# Redesigning a Small Helical Binder, One Variant at a Time

The target is 5'-methylthioadenosine phosphorylase from Alphaproteobacteria.

Target sequence: MKRLIFALAATLTTGTAAADGFVMGAGRWTCEQVLTIAAQAEGSEFEQLAGWLMGFWSHATFQRETRFIDIVEDVGGRGIFDATMGECQRAPGDTQLYIVSRSMIENTK

Starting binder: MSELERRLRRLSENLGANDEDEVVETILEMYDEFLEDPEITRQDIHETLEEFMSSQGVKSPQINLVTAFIYQFREEARAA

Folding the sequences together gives this model.
């Protein structure tokens, strides 16, 4: 038999992506960029920033307990946006937005 | 209990504060001043809450969420 045994070897390498996650869109922007865009408060980048944040936190509510959902409802999308800007102001300017957002979610108990 | 107190207690649950009841009561007193003085800005609210809440062991992300909530509650009250 002259067939290559490639198929079995290729299927055994799938375990690494889930551990690190993969971030797309505004979540990859730096806090320096995010704060600049937020100050303009308009335009395509501002809408992408707001949408990314609301989407990221919306997804988190499906993974968390009822108390977390209630907190997100109490603060709201605008409040989460504003609180995120506050955290970006304290972070190093080259910190990526998703790092800040994840930290905020992890600290909301 | 007022609507503000009820929602604030929900937000304040599990903040890791030394004394959760003291945190809520103090913020409620501060809120009355925030509402009464038209010159108090969002940044003023944040600085005031940060000084107090950090002294209670609360971390910055939670301070920012509480600040955002308090500011929005005040703005809604002023608009009514």
């Amino acid at each position: 038999m002259k067939r290559l045994i490639f198929a079995l070897a290729a299927t055994l390498t799938t375990g690494t992506a889930a551990a690190d996650g993969f971030v797309m869109g505004a979540g990859r922007w730096t806090c320096e960029q995010v704060l600049t865009i937020a100050a303009q408060a308009e335009g395509s980048e501002f809408e992408q920033l707001a949408g990314w944040l609301m989407g990221f936190w919306s997804h988190a509510t499906f993974q968390r307990e009822t108390r977390f959902i209630d907190i997100v409802e109490d603060v709201g999308g605008r409040g989460i946006f504003d609180a995120t800007m506050g955290e970006c102001q304290r972070a190093p300017g080259d910190t990526q937005l998703y790092i800040v957002s994840r930290s905020m979610i992890e600290n909301t108990k | 209990m007022s609507e503000l107190e009820r929602r604030l207690r929900r937000l304040s649950e599990n903040l890791g504060a030394n004394d959760e009841d003291e945190v809520v009561e103090t913020i409620l007193e501060m809120y009355d001043e925030f509402l009464e003085d038209p010159e108090i800005t969002r940044q003023d609210i944040h600085e005031t809450l940060e000084e107090f809440m950090s002294s209670q062991g609360v971390k910055s992300p939670q301070i920012n969420l509480v600040t955002a909530f308090i500011y929005q509650f005040r703005e809604e009250a002023r608009a009514a």

Nothing here was tested in a lab: the structures are computed, and each effect on binding was judged by a structure prediction model's own scoring of the interface.

1. The first variant carried E50W and S60H, made on the starting binder, which serves as the first parent (the best design so far). Glu50, on the binder's third helix, formed a salt bridge with the target's Arg90. Ser60, in the loop before helix 4, hydrogen-bonded to the target's Glu87 and packed against Arg90. Predicted affinity was about the same, so the parent stayed. Trp50 traded the salt bridge for packing on Arg90, while His60 hydrogen-bonded to both Glu87 and Arg90. Elsewhere, binder residues Pro61 and Gln72 each lost a contact and Ala68 gained one, so gains and losses may simply have offset each other.

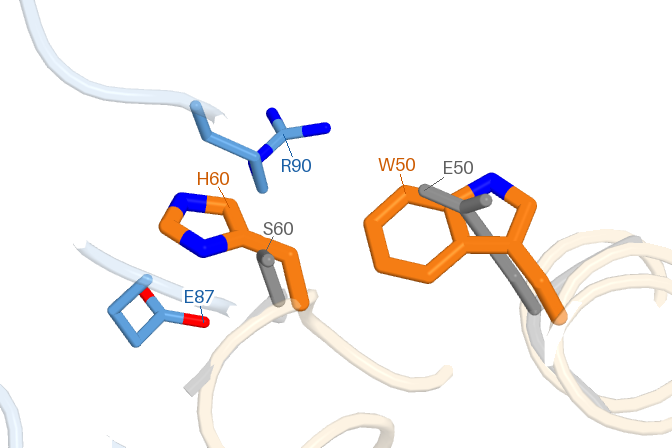
Close-up of E50W and S60H near the target's Glu87 and Arg90, with the old side chains in gray, the new ones in orange and the target's residues in blue. Dashes in these pictures mark polar contacts in a single prediction; a bond that most other predictions lack is treated as absent in the text.

2. Next came R42Y and Q72N. Arg42, on helix 3, made only slight contact with the target's Asp82 and Ala83. Gln72, on helix 4, used its side chain to hydrogen-bond to the backbone of the target's Val75. The pair is predicted to improve binding by a large margin, and this variant became the new parent. Tyr42 now packed on Asp82, and Asn72 packed on the target's Arg78, although Glu50 lost its salt bridge with Arg90. The broad ring of tyrosine probably offers more contact surface here, but the two edits were not separated.

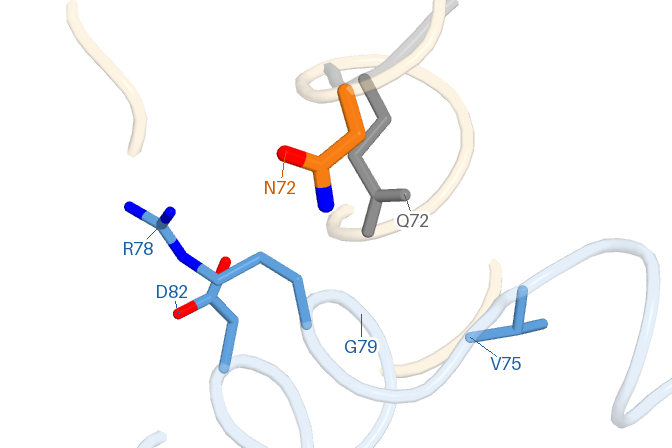
Close-up of Q72N, with the target's Val75, Arg78, Gly79 and Asp82.

3. E13L and A68G were tried together. On helix 1, Glu13 formed a salt bridge with the target's Arg67, and its backbone hydrogen-bonded to the same residue. Ala68, on helix 4, packed against the target's Gly79 and Ala83. Predicted affinity was far lower, and the parent was kept. The model could not place this variant reliably, so there are no new contacts to interpret. Leucine has no charge to pair with Arg67, which may be part of the problem, but the share owed to A68G is unknown.

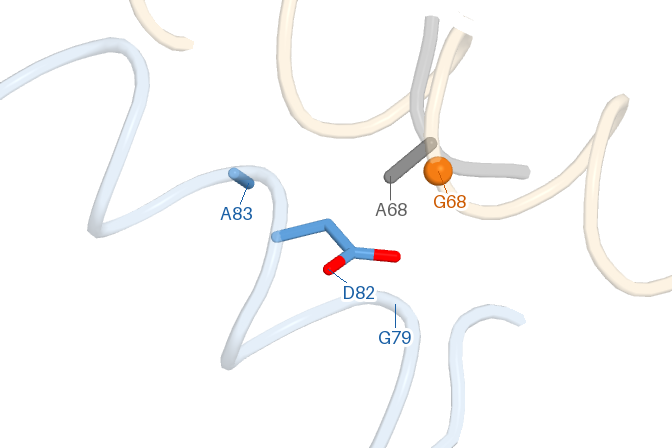
Close-up of A68G, with the target's Gly79, Asp82 and Ala83.

4. This variant combined Q62M and N72A, both on helix 4. The side chain of Gln62 hydrogen-bonded to the backbone of the target's Asn107, and Asn72 packed on Arg78. The predicted effect on binding was negligible, so neither edit was carried forward. Met62 packed on the target's Thr108 instead, while Ala72 had no steady contact. Apparently the pair of lost contacts could be spared, or the packing by Met62 made up for them.

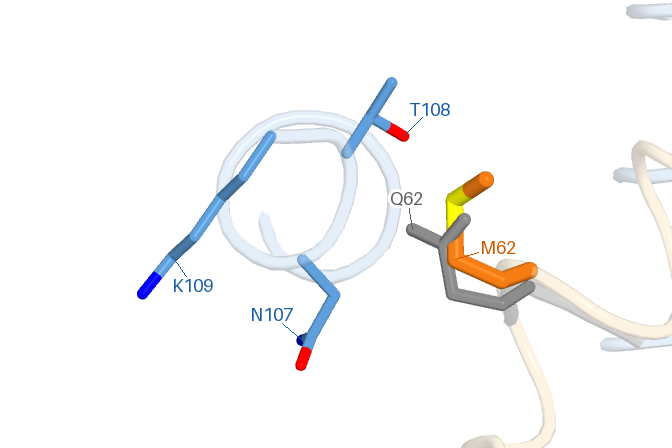
Close-up of Q62M, with the target's Asn107, Thr108 and Lys109.

5. N64W was paired with N72S. Asn64, on helix 4, packed among the target's Ala83, Gly86 and Glu87 and hydrogen-bonded to Glu87; Asn72 packed on Arg78. The variant is predicted to impair binding severely, and the parent remained in place. Trp64 kept all the listed contacts of Asn64, but Ser72 had none that were steady, and the neighboring Leu65 lost its packing on Ala83. Tryptophan's bulk may have crowded that neighbor, though the edits were not tested apart.

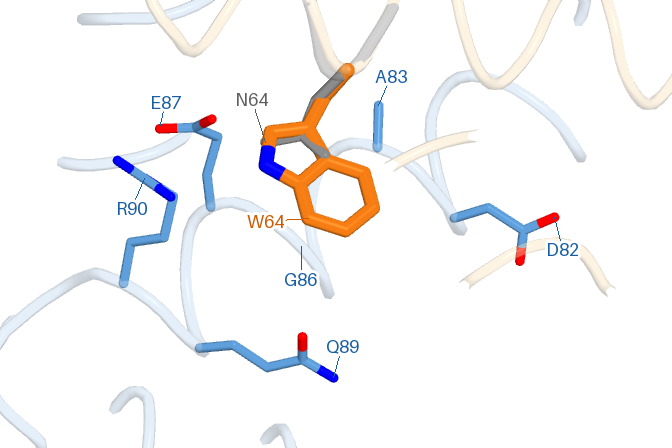
Close-up of N64W, with the target's Asp82, Ala83, Gly86, Glu87, Gln89 and Arg90.

6. Q62P was a single edit, again at the position whose glutamine side chain hydrogen-bonded to the backbone of the target's Asn107. Predicted affinity was higher, and the variant became the parent. Pro62 itself made only a light contact with Asn107. Binder residue Phe69 gained packing on the target's Asp74, while Ser60 lost a hydrogen bond to Arg90. Direct contacts at position 62 do not account for the gain; proline's rigidity may have helped by steadying this end of the helix.

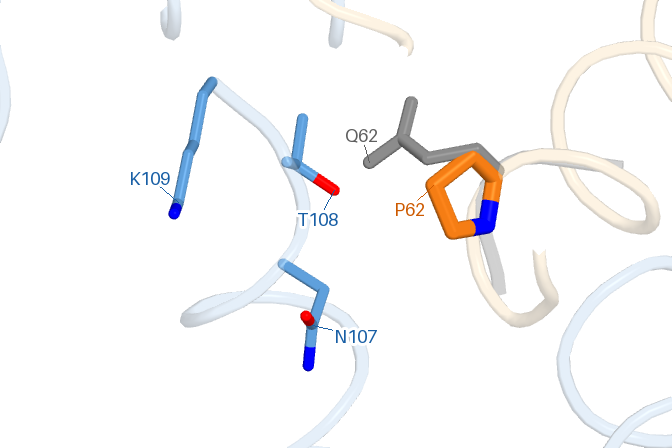
Close-up of Q62P, with the target's Asn107, Thr108 and Lys109.

7. Q56E changed a helix 3 residue with no steady contact to the target, swapping a neutral side chain for a negatively charged one of similar size. It is predicted to weaken binding greatly, so Gln56 stayed. Glu56 did not touch the target either, and no other contact changed. The contacts leave this result unexplained.

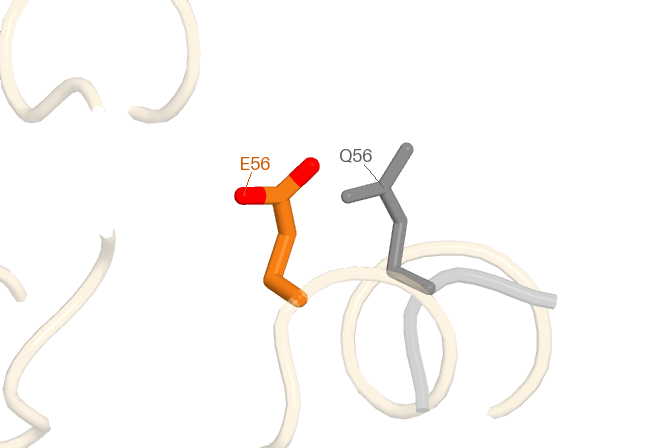
Close-up of Q56E, where no target residue is close enough to be drawn.

8. E13N returned to helix 1, where Glu13 packed on the target's Arg67 and formed a salt bridge with it. Predicted binding was far worse, and the parent was retained. Asn13 made no steady contact. Nearby, the backbone of Arg10 lost its hydrogen bond to Arg67, and Asn14 lost the one from its side chain to the backbone of the target's Lys109; Arg7 gained a hydrogen bond to the backbone of Asp74. Asparagine is neutral and shorter than glutamate, so the loss of charge pairing with Arg67 is a likely cause.

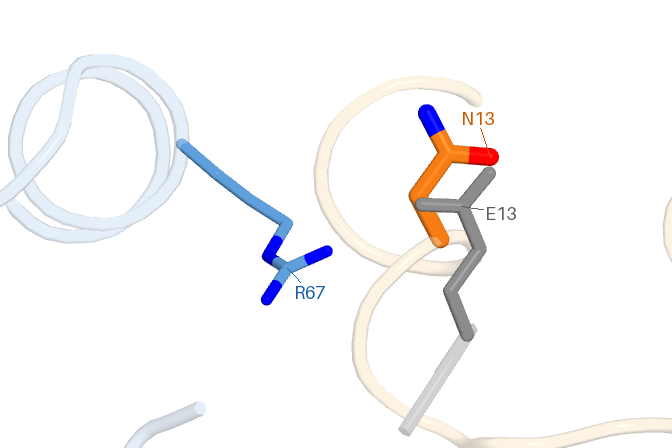
Close-up of E13N, with the target's Arg67.

9. E20S and V24I both fell on helix 2, at positions with no steady target contact. The pair is predicted to impair binding strongly, and it was not kept. Neither new residue reached the target, yet contacts shifted on helix 1 and just after it: Glu13 lost its packing on Arg67, and Asn14 moved onto Arg67 and Ile71. The damage seems indirect, and the contacts do not show which edit caused it.

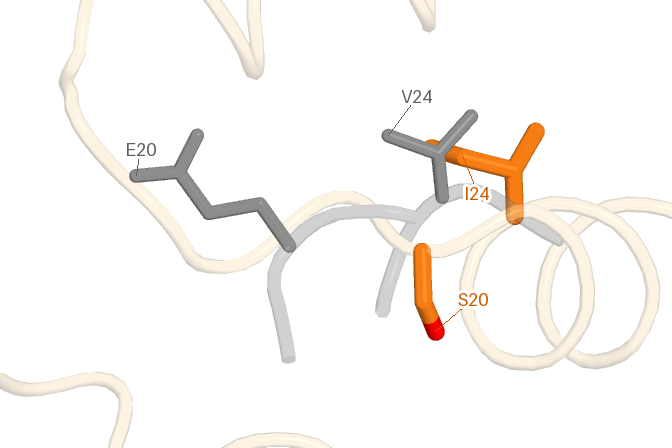
Close-up of E20S and V24I, where no target residue is close enough to be drawn.

10. H46L, on helix 3, was joined by V58I in the following loop. Neither original residue had a steady contact with the target. Predicted affinity dropped sharply, leaving the parent unchanged. Leu46 grazed the target's Arg90 and Ile58 touched nothing, while Arg10 lost its packing on the target's Asp70 and Leu11 its packing on Val75. Those losses lie on helix 1, away from both edits in the chain, and their origin is unclear.

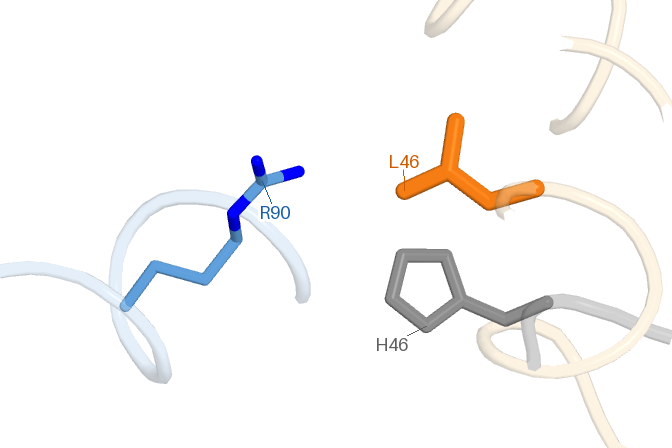
Close-up of H46L, with the target's Arg90.

11. N14Q and Y42M were made together. Asn14, in the loop after helix 1, packed on the target's Lys109 and hydrogen-bonded to its backbone; Tyr42 packed on Asp82. The outcome was a much lower predicted affinity, and both original residues were kept. Gln14 packed on Ile71 and Lys109 without the hydrogen bond, and Met42 still packed on Asp82. His46 and Asn64 gained hydrogen bonds to Arg90, but Arg10 and Leu11 lost contacts. The missing hydrogen bond at position 14 may have contributed, though Y42M could share the blame.

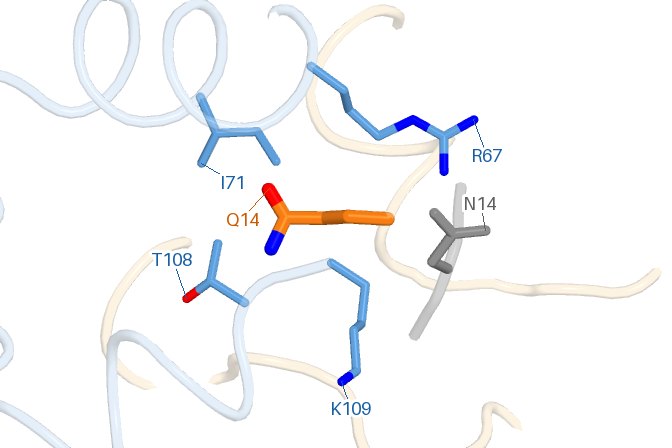
Close-up of N14Q, with the target's Arg67, Ile71, Thr108 and Lys109.

12. D19S replaced a charged loop residue that had no steady contact with the target. Predicted binding hardly moved, and the parent was not replaced. Ser19 made no steady contact either, and nothing else changed at the interface, which fits a position that tolerates losing its charge.

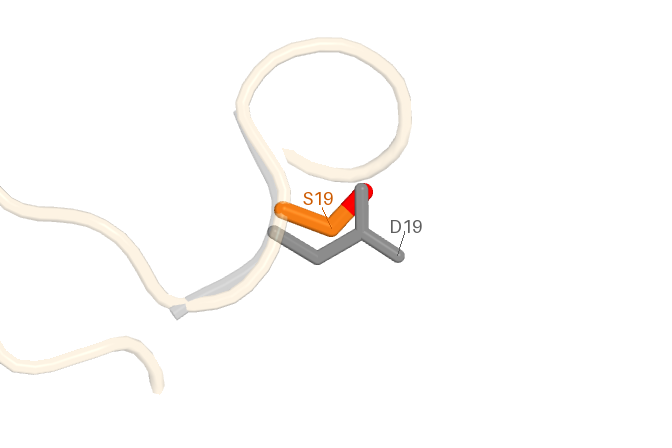
Close-up of D19S, where no target residue is close enough to be drawn.

13. V24I and H46L, each seen earlier with a different partner, were combined. Val24 and His46 both lacked steady target contacts. The variant is predicted to bind far more weakly, so the parent stood. Its placement on the target was too uncertain to read any contacts, and the result cannot be assigned to either edit.

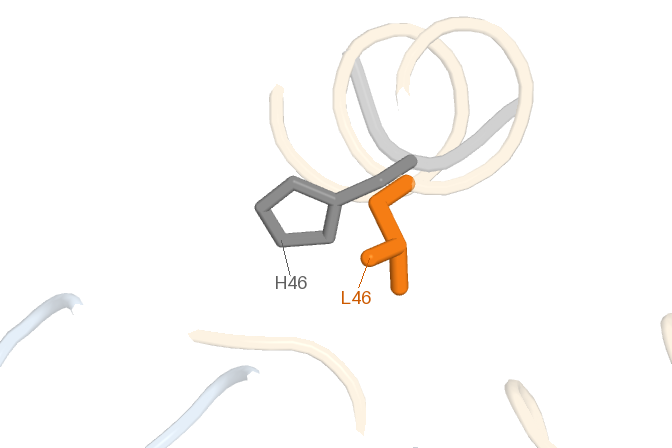
Close-up of H46L, with the variant laid onto the earlier design's pose and no target residue close enough to be drawn.

14. H46L appeared again, now with P62Q, which restored the glutamine of the starting binder. His46 had no steady contact, and Pro62 touched Asn107 only lightly. The pair is predicted to impair binding, and proline stayed. Gln62 recovered its hydrogen bond to the backbone of Asn107, and Ser60 regained one to Arg90, while Leu46 contacted nothing steadily. The extra hydrogen bonds evidently did not compensate, which agrees with the earlier Q62P result, although H46L may also have done harm.

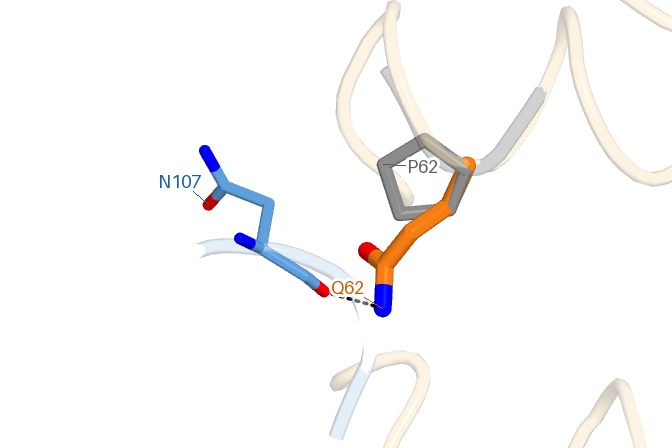
Close-up of P62Q, with the target's Asn107.

15. E20S was tested alone, at the helix 2 position without steady target contact. Predicted affinity was again far lower, and Glu20 was retained. Ser20 did not touch the target, but Glu13 lost both its packing and its salt bridge with Arg67, and the backbone of Arg10 lost its hydrogen bond there. This edit is therefore harmful by itself in the predictions. Removing the negative charge may disturb the binder itself, but the contacts cannot confirm that.

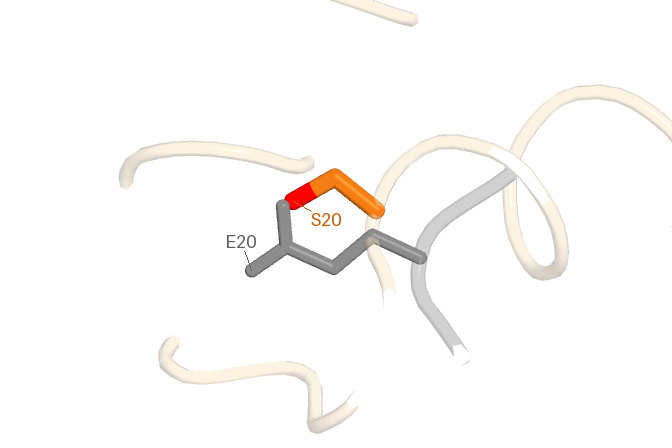
Close-up of E20S, where no target residue is close enough to be drawn.

16. The last variant paired N64Y with L65F on helix 4. Asn64 packed on Ala83, Gly86 and Glu87 and hydrogen-bonded to Glu87; Leu65 packed on Ala83 and Thr108. Binding is predicted to be weaker, so the parent was kept. The binder shifted on the target. Tyr64 packed on Asp82 and Ala83 but lost the bond to Glu87, while Phe65 packed on Val75, Ala83 and Met104. Tyr42 gained a hydrogen bond to Asp82, yet Ser60 lost its packing on Arg90. Two larger aromatic side chains probably did not fit without moving the binder.

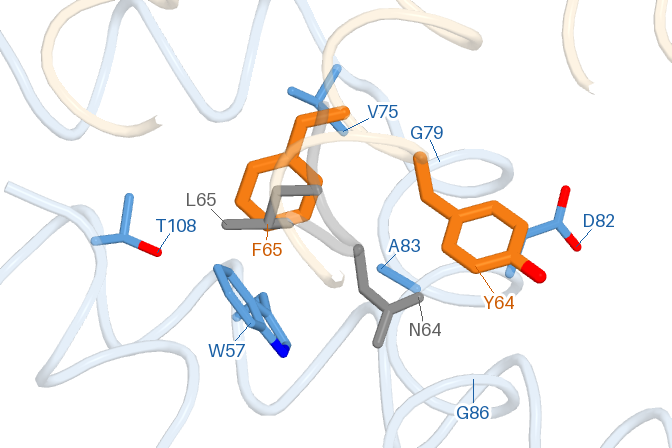
Close-up of N64Y and L65F, with the target's Trp57, Val75, Gly79, Asp82, Ala83, Gly86 and Thr108.

The best design overall is therefore the starting binder with R42Y, Q72N and Q62P, and its predicted affinity is far higher than the start's.

Final binder: MSELERRLRRLSENLGANDEDEVVETILEMYDEFLEDPEITYQDIHETLEEFMSSQGVKSPPINLVTAFIYNFREEARAA

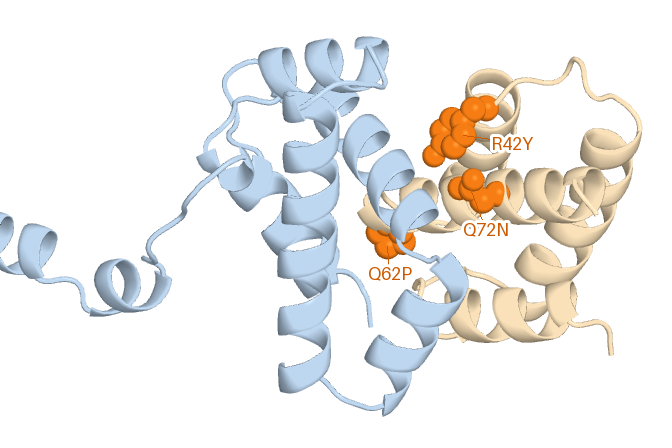
The whole final complex, with the target in pale blue, the binder in pale orange and the side chains that differ from the start as orange spheres.

What does this target want from a binder? The predictions favor matching its charges on helix 1: Arg7 and Arg10 pair with the target's Asp74, and Glu13 pairs with Arg67. Only Glu13 was tested, and replacing it with neutral asparagine was costly. Asn14 suits the backbone of Lys109, though its one replacement came with another edit.

On helix 4, the surface around Ala83, Gly86 and Glu87 appears to favor a compact, polar Asn64 beside Leu65; larger aromatics there did poorly, always with a second edit present. Small Ala68 fits against Gly79 and Ala83. Ser60 bonds to Glu87, and histidine seemed tolerable there alongside E50W. Proline is favored at position 62, even at the cost of a hydrogen bond. Tyr42 over Asp82 and Asn72 near Arg78 and Asp82 arrived together in a much better design, so their separate worth is unknown, and position 72 may be forgiving.

Finally, residues that never touch the target still matter. The predictions favor keeping Glu20 and Gln56, whose single replacements were very damaging, and being cautious with Val24 and His46, whose edits failed only in combinations. Asp19, by contrast, looks free to change to serine.